# Antibody design against a TonB family protein

An aspartate ends the target chain, placing a negative charge at the tip of a short tail beside a patch of β-strands. The target is a TonB family protein from Burkholderiaceae, possibly a single domain of it, and the binder is an antibody Fv.

Target sequence: MQVSAPKNVPTLQCNFVKPDYPSMSRRRGESGTAYIHFVVGVTGKIESVDLEKSSGYPRLDDAARDAMRSTTCRPYIENGQAIRAARTQPYNFGLTD

Starting Fv: VH: QVQLQESGPGLVKPSETLSLTCTVSGFSVSRHQWHWVRQAPGKGLEWLGVIRPGGSTTYNTPFTSRLTISVDTSKNQFSLKLSSVTAADTAVYYCAREEGGSFDHWGQGTLVTVSS VL: EIVLTQSPDFQSVTPKEKVTITCRASQSVIMALHWYQQKPDQSPKLLIKHAEYLESGIPSRFSGSGSGTDFTLTINSLEAEDAATYYCQQNFNKIPTFGQGTKLEIK

Structure prediction before any mutation:
Amino acid sequence: MQVSAPKNVPTLQCNFVKPDYPSMSRRRGESGTAYIHFVVGVTGKIESVDLEKSSGYPRLDDAARDAMRSTTCRPYIENGQAIRAARTQPYNFGLTD
Amino acid sequence: QVQLQESGPGLVKPSETLSLTCTVSGFSVSRHQWHWVRQAPGKGLEWLGVIRPGGSTTYNTPFTSRLTISVDTSKNQFSLKLSSVTAADTAVYYCAREEGGSFDHWGQGTLVTVSS
Amino acid sequence: EIVLTQSPDFQSVTPKEKVTITCRASQSVIMALHWYQQKPDQSPKLLIKHAEYLESGIPSRFSGSGSGTDFTLTINSLEAEDAATYYCQQNFNKIPTFGQGTKLEIK
Repeated sequence: MQVSAPKNVPTLQCNFVKPDYPSMSRRRGESGTAYIHFVVGVTGKIESVDLEKSSGYPRLDDAARDAMRSTTCRPYIENGQAIRAARTQPYNFGLTD
Repeated sequence: QVQLQESGPGLVKPSETLSLTCTVSGFSVSRHQWHWVRQAPGKGLEWLGVIRPGGSTTYNTPFTSRLTISVDTSKNQFSLKLSSVTAADTAVYYCAREEGGSFDHWGQGTLVTVSS
Repeated sequence: EIVLTQSPDFQSVTPKEKVTITCRASQSVIMALHWYQQKPDQSPKLLIKHAEYLESGIPSRFSGSGSGTDFTLTINSLEAEDAATYYCQQNFNKIPTFGQGTKLEIK
């Protein structure tokens, strides 16, 4: 059985986890949005997590990856069949004063 | 609450320098990214530039030789200077705060007219 | 430069109609695409961030969708107060750009 390439889809049903804002980043005033490309397998498991666009800070990027790895999704169903699906998820780290 | 307020002369002569100040309340000017955006009468929005924490700037390509954005932390303000203005620089000028790539707070805007 | 092209430039609309406005980017901006409303003589107001996330305080009749190059702003049941010009904006690269605007007027 061939593993097909994941399909970019318009929506996925996921319980996205809010990332923990790293305390060092908050103290240093680091902020930004990381964009994480992820693949949901036919069982609904996250199969890959890749940084598509950095927030500008590695610590924030790592927190975003960790949040995505903790996320659970429903399998994407197309024509009655589960397929591998991909999307990009933004993770915003904003400072409050 | 974050509030931004533009101030400066509403009339500037050609070839002179347009100078505006944005006064920020509710946020520390040193902790966020601050932008200038303008809108010529009846036209769309044009991004001018940004100043970031630590003082680094990026300017839109047509303005790199004429535009300076700076910050005054003691007054919680940031400023725009646009040199060598012409009638094409007549616009409403807005200051704005960036949050995560979008502009979530805007000043009310101030019209600057470049005219003899 | 990433060019954002909105469609239509202008639309005359009836209250309670569903309205869609599109924004097409000249290259992929992934989901780094945001929507603003600007009423006459007012500053822009953020409506939608990151293509589909509603800004706090914005009515739920507004929604956004899309990724990559093709994006849509939807007003599900237009109200008279929604007469305004709408702009998309990208921040995928270091120089943000805006679409040319879509003006909605009430019939």

All structures and effects here are computed predictions, and none has been confirmed by experiment. Antibody residues carry H: or L: for the heavy or light chain, target residues have no prefix, and numbering is sequential along each chain.

Initially, CDR-H1 meets the tail at L95 and D97, CDR-H3 hydrogen-bonds to T33 and N92, and the light chain covers the strands around Y35. Each mutant is compared with its parent, the best design so far.

## The light chain on the strands

With L:F92->Y, the complex is predicted to stay about as stable as before. Either ring packs against K53 from CDR-L3. The tyrosine variant adds a backbone hydrogen bond to K53, but this brings no clear benefit, and the parent stays.

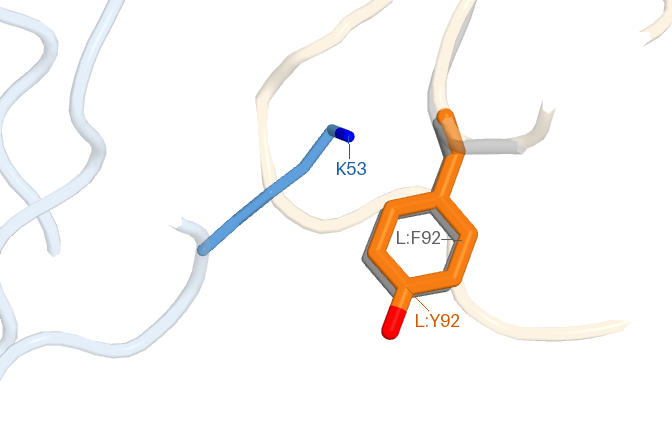
L:F92->Y beside K53, with the old side chain gray, the new one orange and target residues blue. These views use one predicted model apiece and draw its polar contacts as dashes; the description keeps to bonds found in a majority of the models.

For L:I30->K, the model reports greatly impaired binding. The CDR-L1 isoleucine rests against Y35, E52 and K53, whereas the mutant cannot be placed reliably. Lysine could in principle pair with E52, but it probably sacrifices compact, nonpolar packing and brings a like charge near K53.

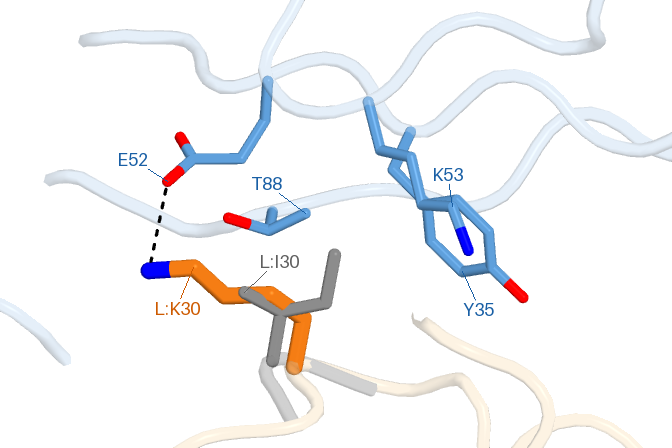
L:I30->K with Y35, E52, K53 and T88.

In the variant combining L:M31->F and L:E52->Q, predicted recognition is far poorer than in the parent. L:M31 normally lies against Y35, R87 and T88, while L:E52 in CDR-L2 forms a salt bridge with R87. No dependable binding geometry emerges. The rigid ring, the lost charge or both could be responsible.

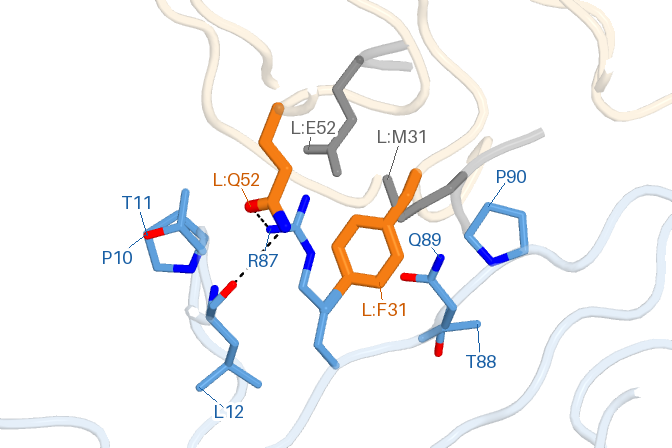
L:M31->F and L:E52->Q near P10, R87, T88 and P90.

## The heavy and light loops across the site

Following H:R52->G and H:E99->L, the antibody is expected to bind much less tightly. Position H:52 in CDR-H2 makes no consistent target contact in either form. In CDR-H3, leucine trades a hydrogen bond to N92 for packing against G94. The backbone hydrogen bond between H:S28 and D97 also disappears, although H:H32 gains a bond to the L95 backbone and L:M31 reaches P90. The lost polar contacts may matter, but so may an indirect effect of the glycine.

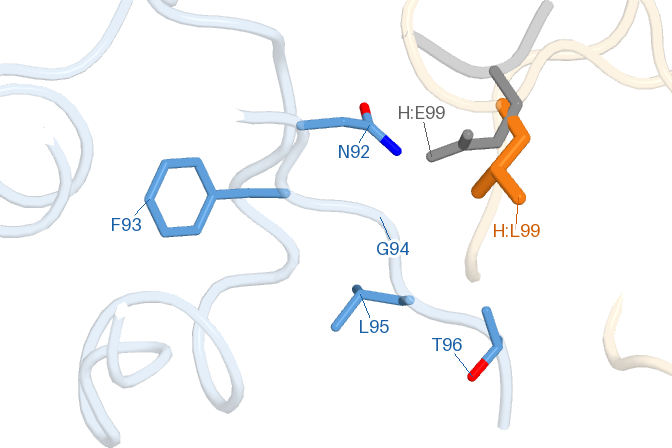
H:E99->L beside the stretch from N92 to T96.

Carrying H:R31->Q and L:E52->Y, the binder is predicted to attach far less firmly. The original residues form salt bridges with D97 and R87, respectively, and the mutant finds no convincing pose. Neutral replacements cannot preserve either charge pair, though their separate costs are unresolved.

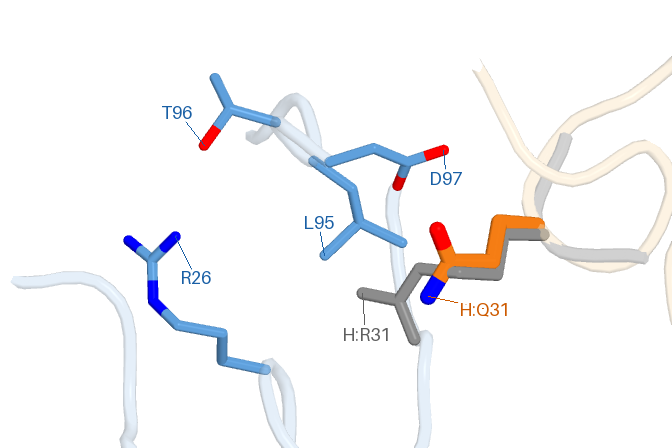
H:R31->Q, laid onto the parent's pose, near R26, L95 and D97.

Owing to L:N91->S and L:F92->Y together, the modelled complex strengthens. Position L:91 only grazes Y35 and K53 before and after, and the ring at L:92 still leans on K53. Since the tyrosine alone makes little difference, the serine appears to contribute, alone or in partnership with it. The contacts do not show how. Both substitutions enter the parent.

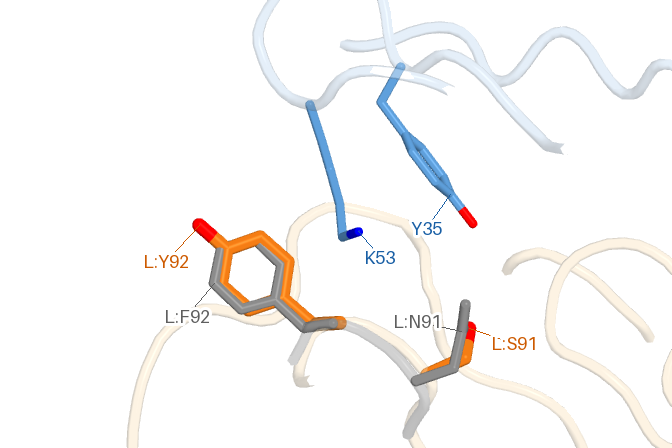
L:N91->S and L:F92->Y with Y35 and K53.

For H:R31->W with H:E99->Y, the model gives severely impaired binding. Bulky aromatics replace the residues that supply the salt bridge to D97 and the hydrogen bond to N92, and the antibody's placement becomes uncertain. Crowding or lost polar pairing at either position could explain this.

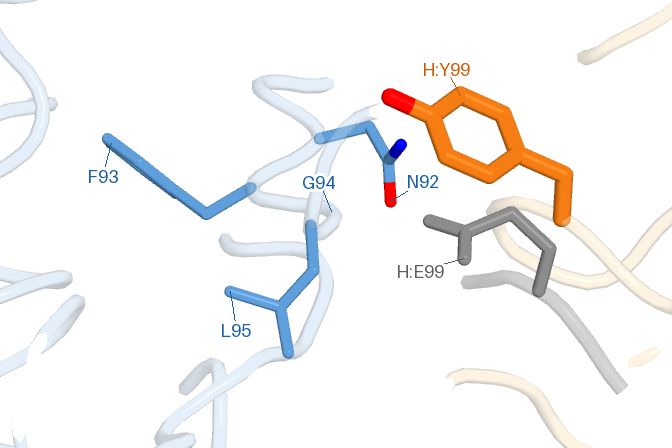
H:E99->Y beside N92, F93, G94 and L95.

In the H:R31->S variant, computed recognition falls far below the parent's. Serine loses the salt bridge to D97 and merely brushes L95, and a new backbone hydrogen bond between L:Y92 and K53 does not compensate. This single substitution suggests that H:31 needs arginine's reach and charge.

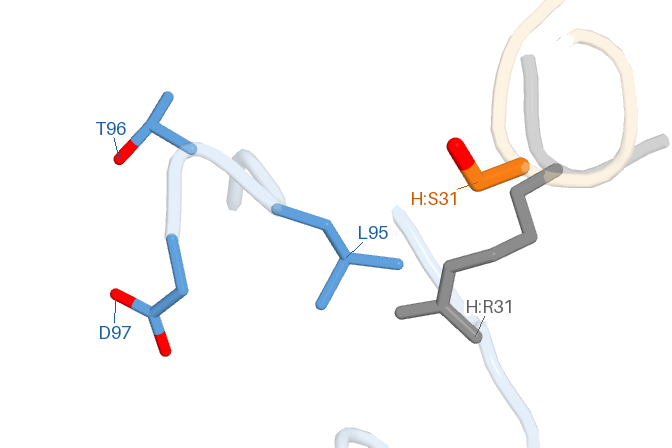
H:R31->S with L95, T96 and D97.

Following L:A32->V and L:E52->Y, the antibody is predicted to bind much less tightly. Valine keeps alanine's contact with Y35, while tyrosine replaces the R87 salt bridge with packing against P10 and R87. Nearby, L:H50 shifts its packing from T33 to Y35, L:I30 leaves K53, and H:G100 loses its backbone hydrogen bond to T33. New hydrogen bonds link L:Y53 to R87 and L:Y92 to K53, but they apparently cannot offset the lost charge or added bulk.

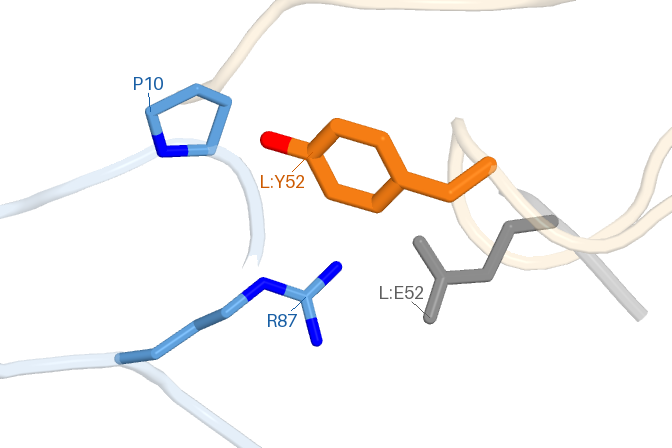
L:E52->Y with P10 and R87.

## CDR-H1 and the target's tail

Carrying H:F27->R, the binder is expected to attach more firmly. Phenylalanine touches D97, whereas arginine lies along both T96 and D97. Its neighbours also engage further: H:S28 forms a backbone-to-backbone hydrogen bond with D97, and H:R31 adds packing against D97 and a hydrogen bond to the R26 backbone. A flexible, positive side chain plausibly suits the acidic tail better than a nonpolar ring. This mutant becomes the parent.

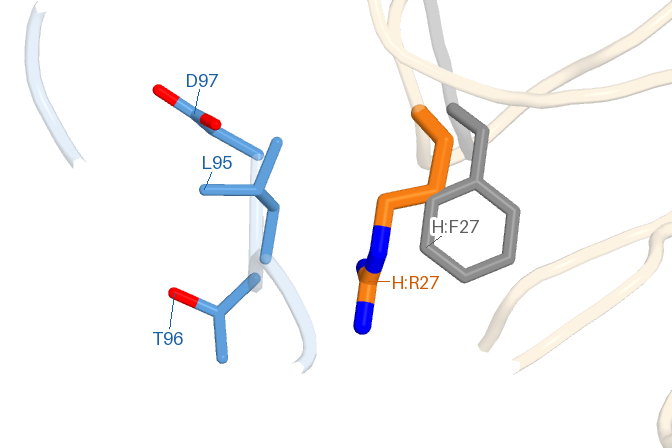
H:F27->R with L95, T96 and D97.

Owing to H:R31->Y, the predicted complex weakens sharply. Arginine bonds to the R26 backbone, lies against L95 and D97, and pairs with the charge of D97. Tyrosine instead settles against G29, and the backbone bond between H:S28 and D97 is lost. Size alone seems unable to replace arginine's charged, hydrogen-bonding tip.

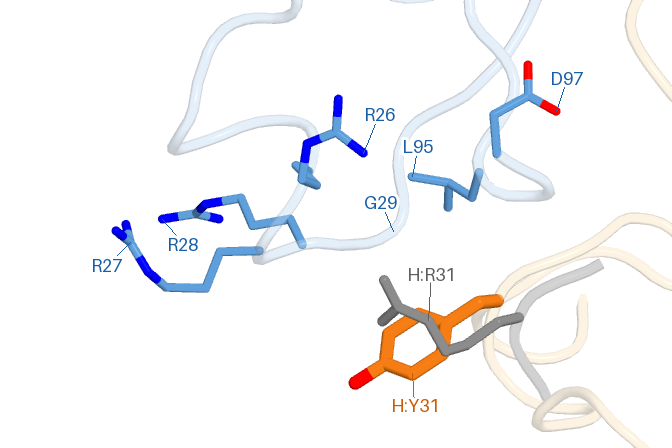
H:R31->Y near R26, G29, L95 and D97.

For H:S28->I, the model indicates improved binding. The hydrogen bond with D97 survives, as it uses only backbone atoms, and isoleucine adds side-chain packing against the same residue. That extra contact probably explains the gain, and the substitution is carried forward.

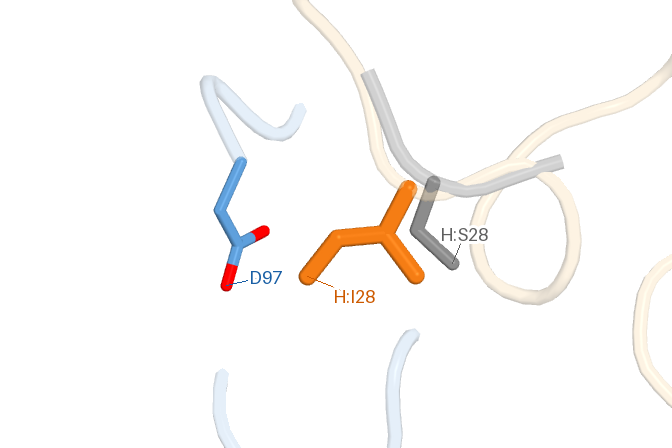
H:S28->I beside D97.

## The first CDR of each chain

In the L:I30->Y variant, predicted recognition is poorer than in the parent. Tyrosine retains contact with E52 but gives up Y35 and K53, and H:R27 loses a hydrogen bond that the parent makes to the T96 backbone. A large, flat ring seems to fit this patch less well than a branched aliphatic group.

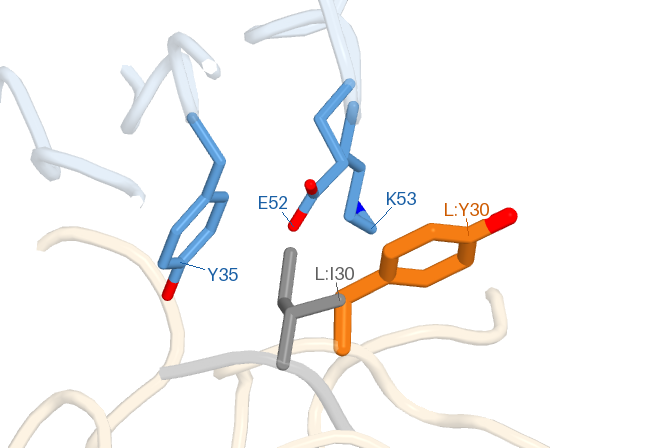
L:I30->Y with Y35, E52 and K53.

Following H:R31->S, now alongside H:R27 and H:I28, the antibody is expected to bind far less tightly. Serine again only skims L95, abandoning R26 and D97. H:R27 takes over the salt bridge to D97 but stops packing against T96, and H:I28 loses both its packing and its backbone bond with D97. A nearby positive charge thus appears insufficient, perhaps because H:R31 also holds the tail in place for its neighbours.

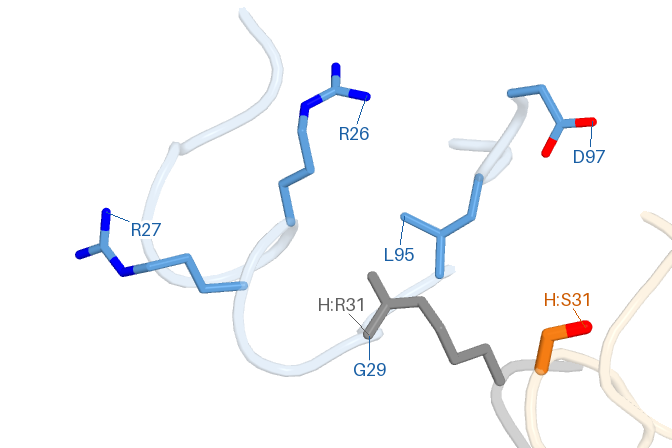
H:R31->S near R26, G29, L95 and D97.

Carrying L:I30->E, the binder is predicted to attach much less firmly. The parent's packing against Y35, E52 and K53 gives way to an unreliable pose. Glutamate might repel E52, but since lysine also fares badly here, loss of isoleucine's nonpolar shape is the simpler inference.

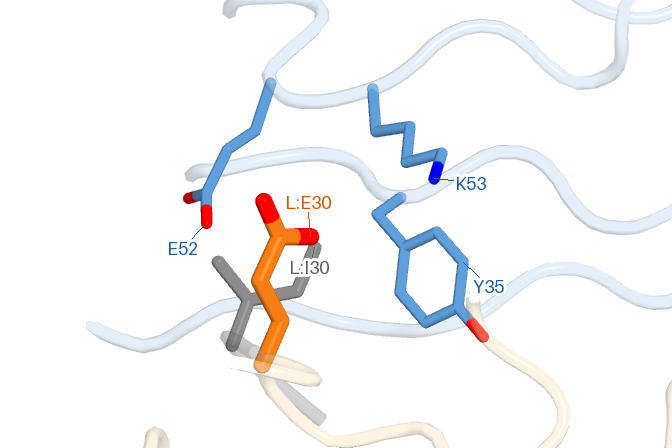
L:I30->E with Y35, E52 and K53.

Owing to L:M31->D, the computed complex weakens greatly. In this parent, methionine rests on Y35 and T88, while the mutant has no trustworthy placement. Although R87 is nearby, aspartate is probably too short and too costly to strip of water to replace that packing.

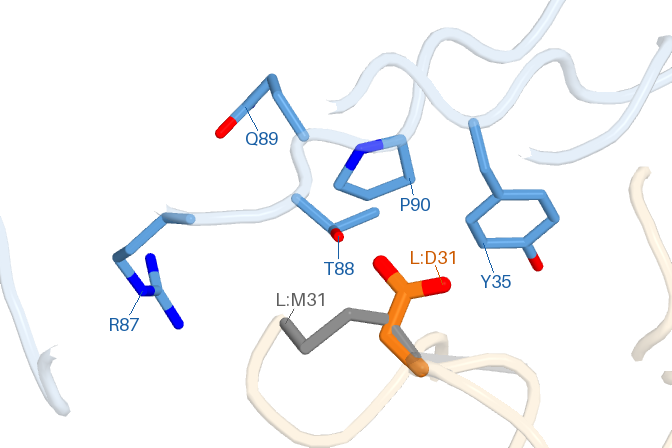
L:M31->D, laid onto the parent's pose, near Y35, R87 and T88.

## The whole interface

The best design combines H:F27->R, H:S28->I, L:N91->S and L:F92->Y. Its interface is modelled with confidence, and its predicted binding is far better than that of the starting Fv.

Final Fv: VH: QVQLQESGPGLVKPSETLSLTCTVSGRIVSRHQWHWVRQAPGKGLEWLGVIRPGGSTTYNTPFTSRLTISVDTSKNQFSLKLSSVTAADTAVYYCAREEGGSFDHWGQGTLVTVSS VL: EIVLTQSPDFQSVTPKEKVTITCRASQSVIMALHWYQQKPDQSPKLLIKHAEYLESGIPSRFSGSGSGTDFTLTINSLEAEDAATYYCQQSYNKIPTFGQGTKLEIK

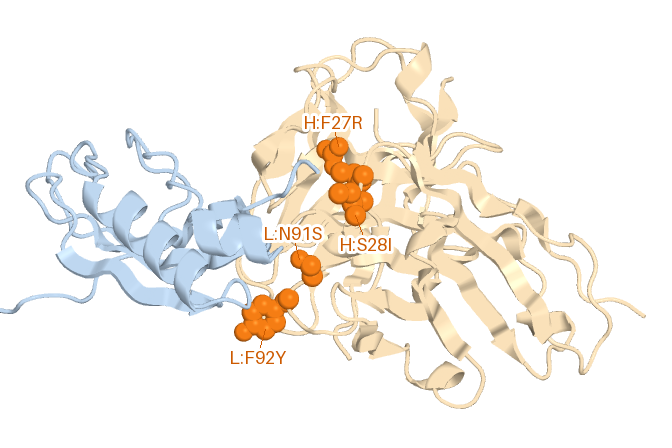
The final complex, with the target pale blue, the binder pale orange and side chains that differ from the start as orange spheres.

At the tail, the predictions favor arginine at H:31 to pair with D97, supported by arginine at H:27 and isoleucine at H:28, with H:H32 resting against L95. On the strands, they favor nonpolar isoleucine at L:30 and methionine at L:31 against Y35, and serine with tyrosine at L:91 and L:92 beside K53.

The favored design also keeps a small L:A32 against Y35, an acidic L:E52 opposite R87, and H:E99 bonded to N92, although these positions are tested only in double mutants. The hydrogen bonds from L:H50 to Y35, L:Y53 to Q89 and H:G100 to T33 remain, with no substitution tried at those positions.

The predictions argue against replacing H:R31 with a neutral residue, putting a charge or tyrosine at L:30, and putting aspartate at L:31. They favor positive charge toward the acidic tail and well-fitted nonpolar side chains around Y35, even where charged target residues lie close by.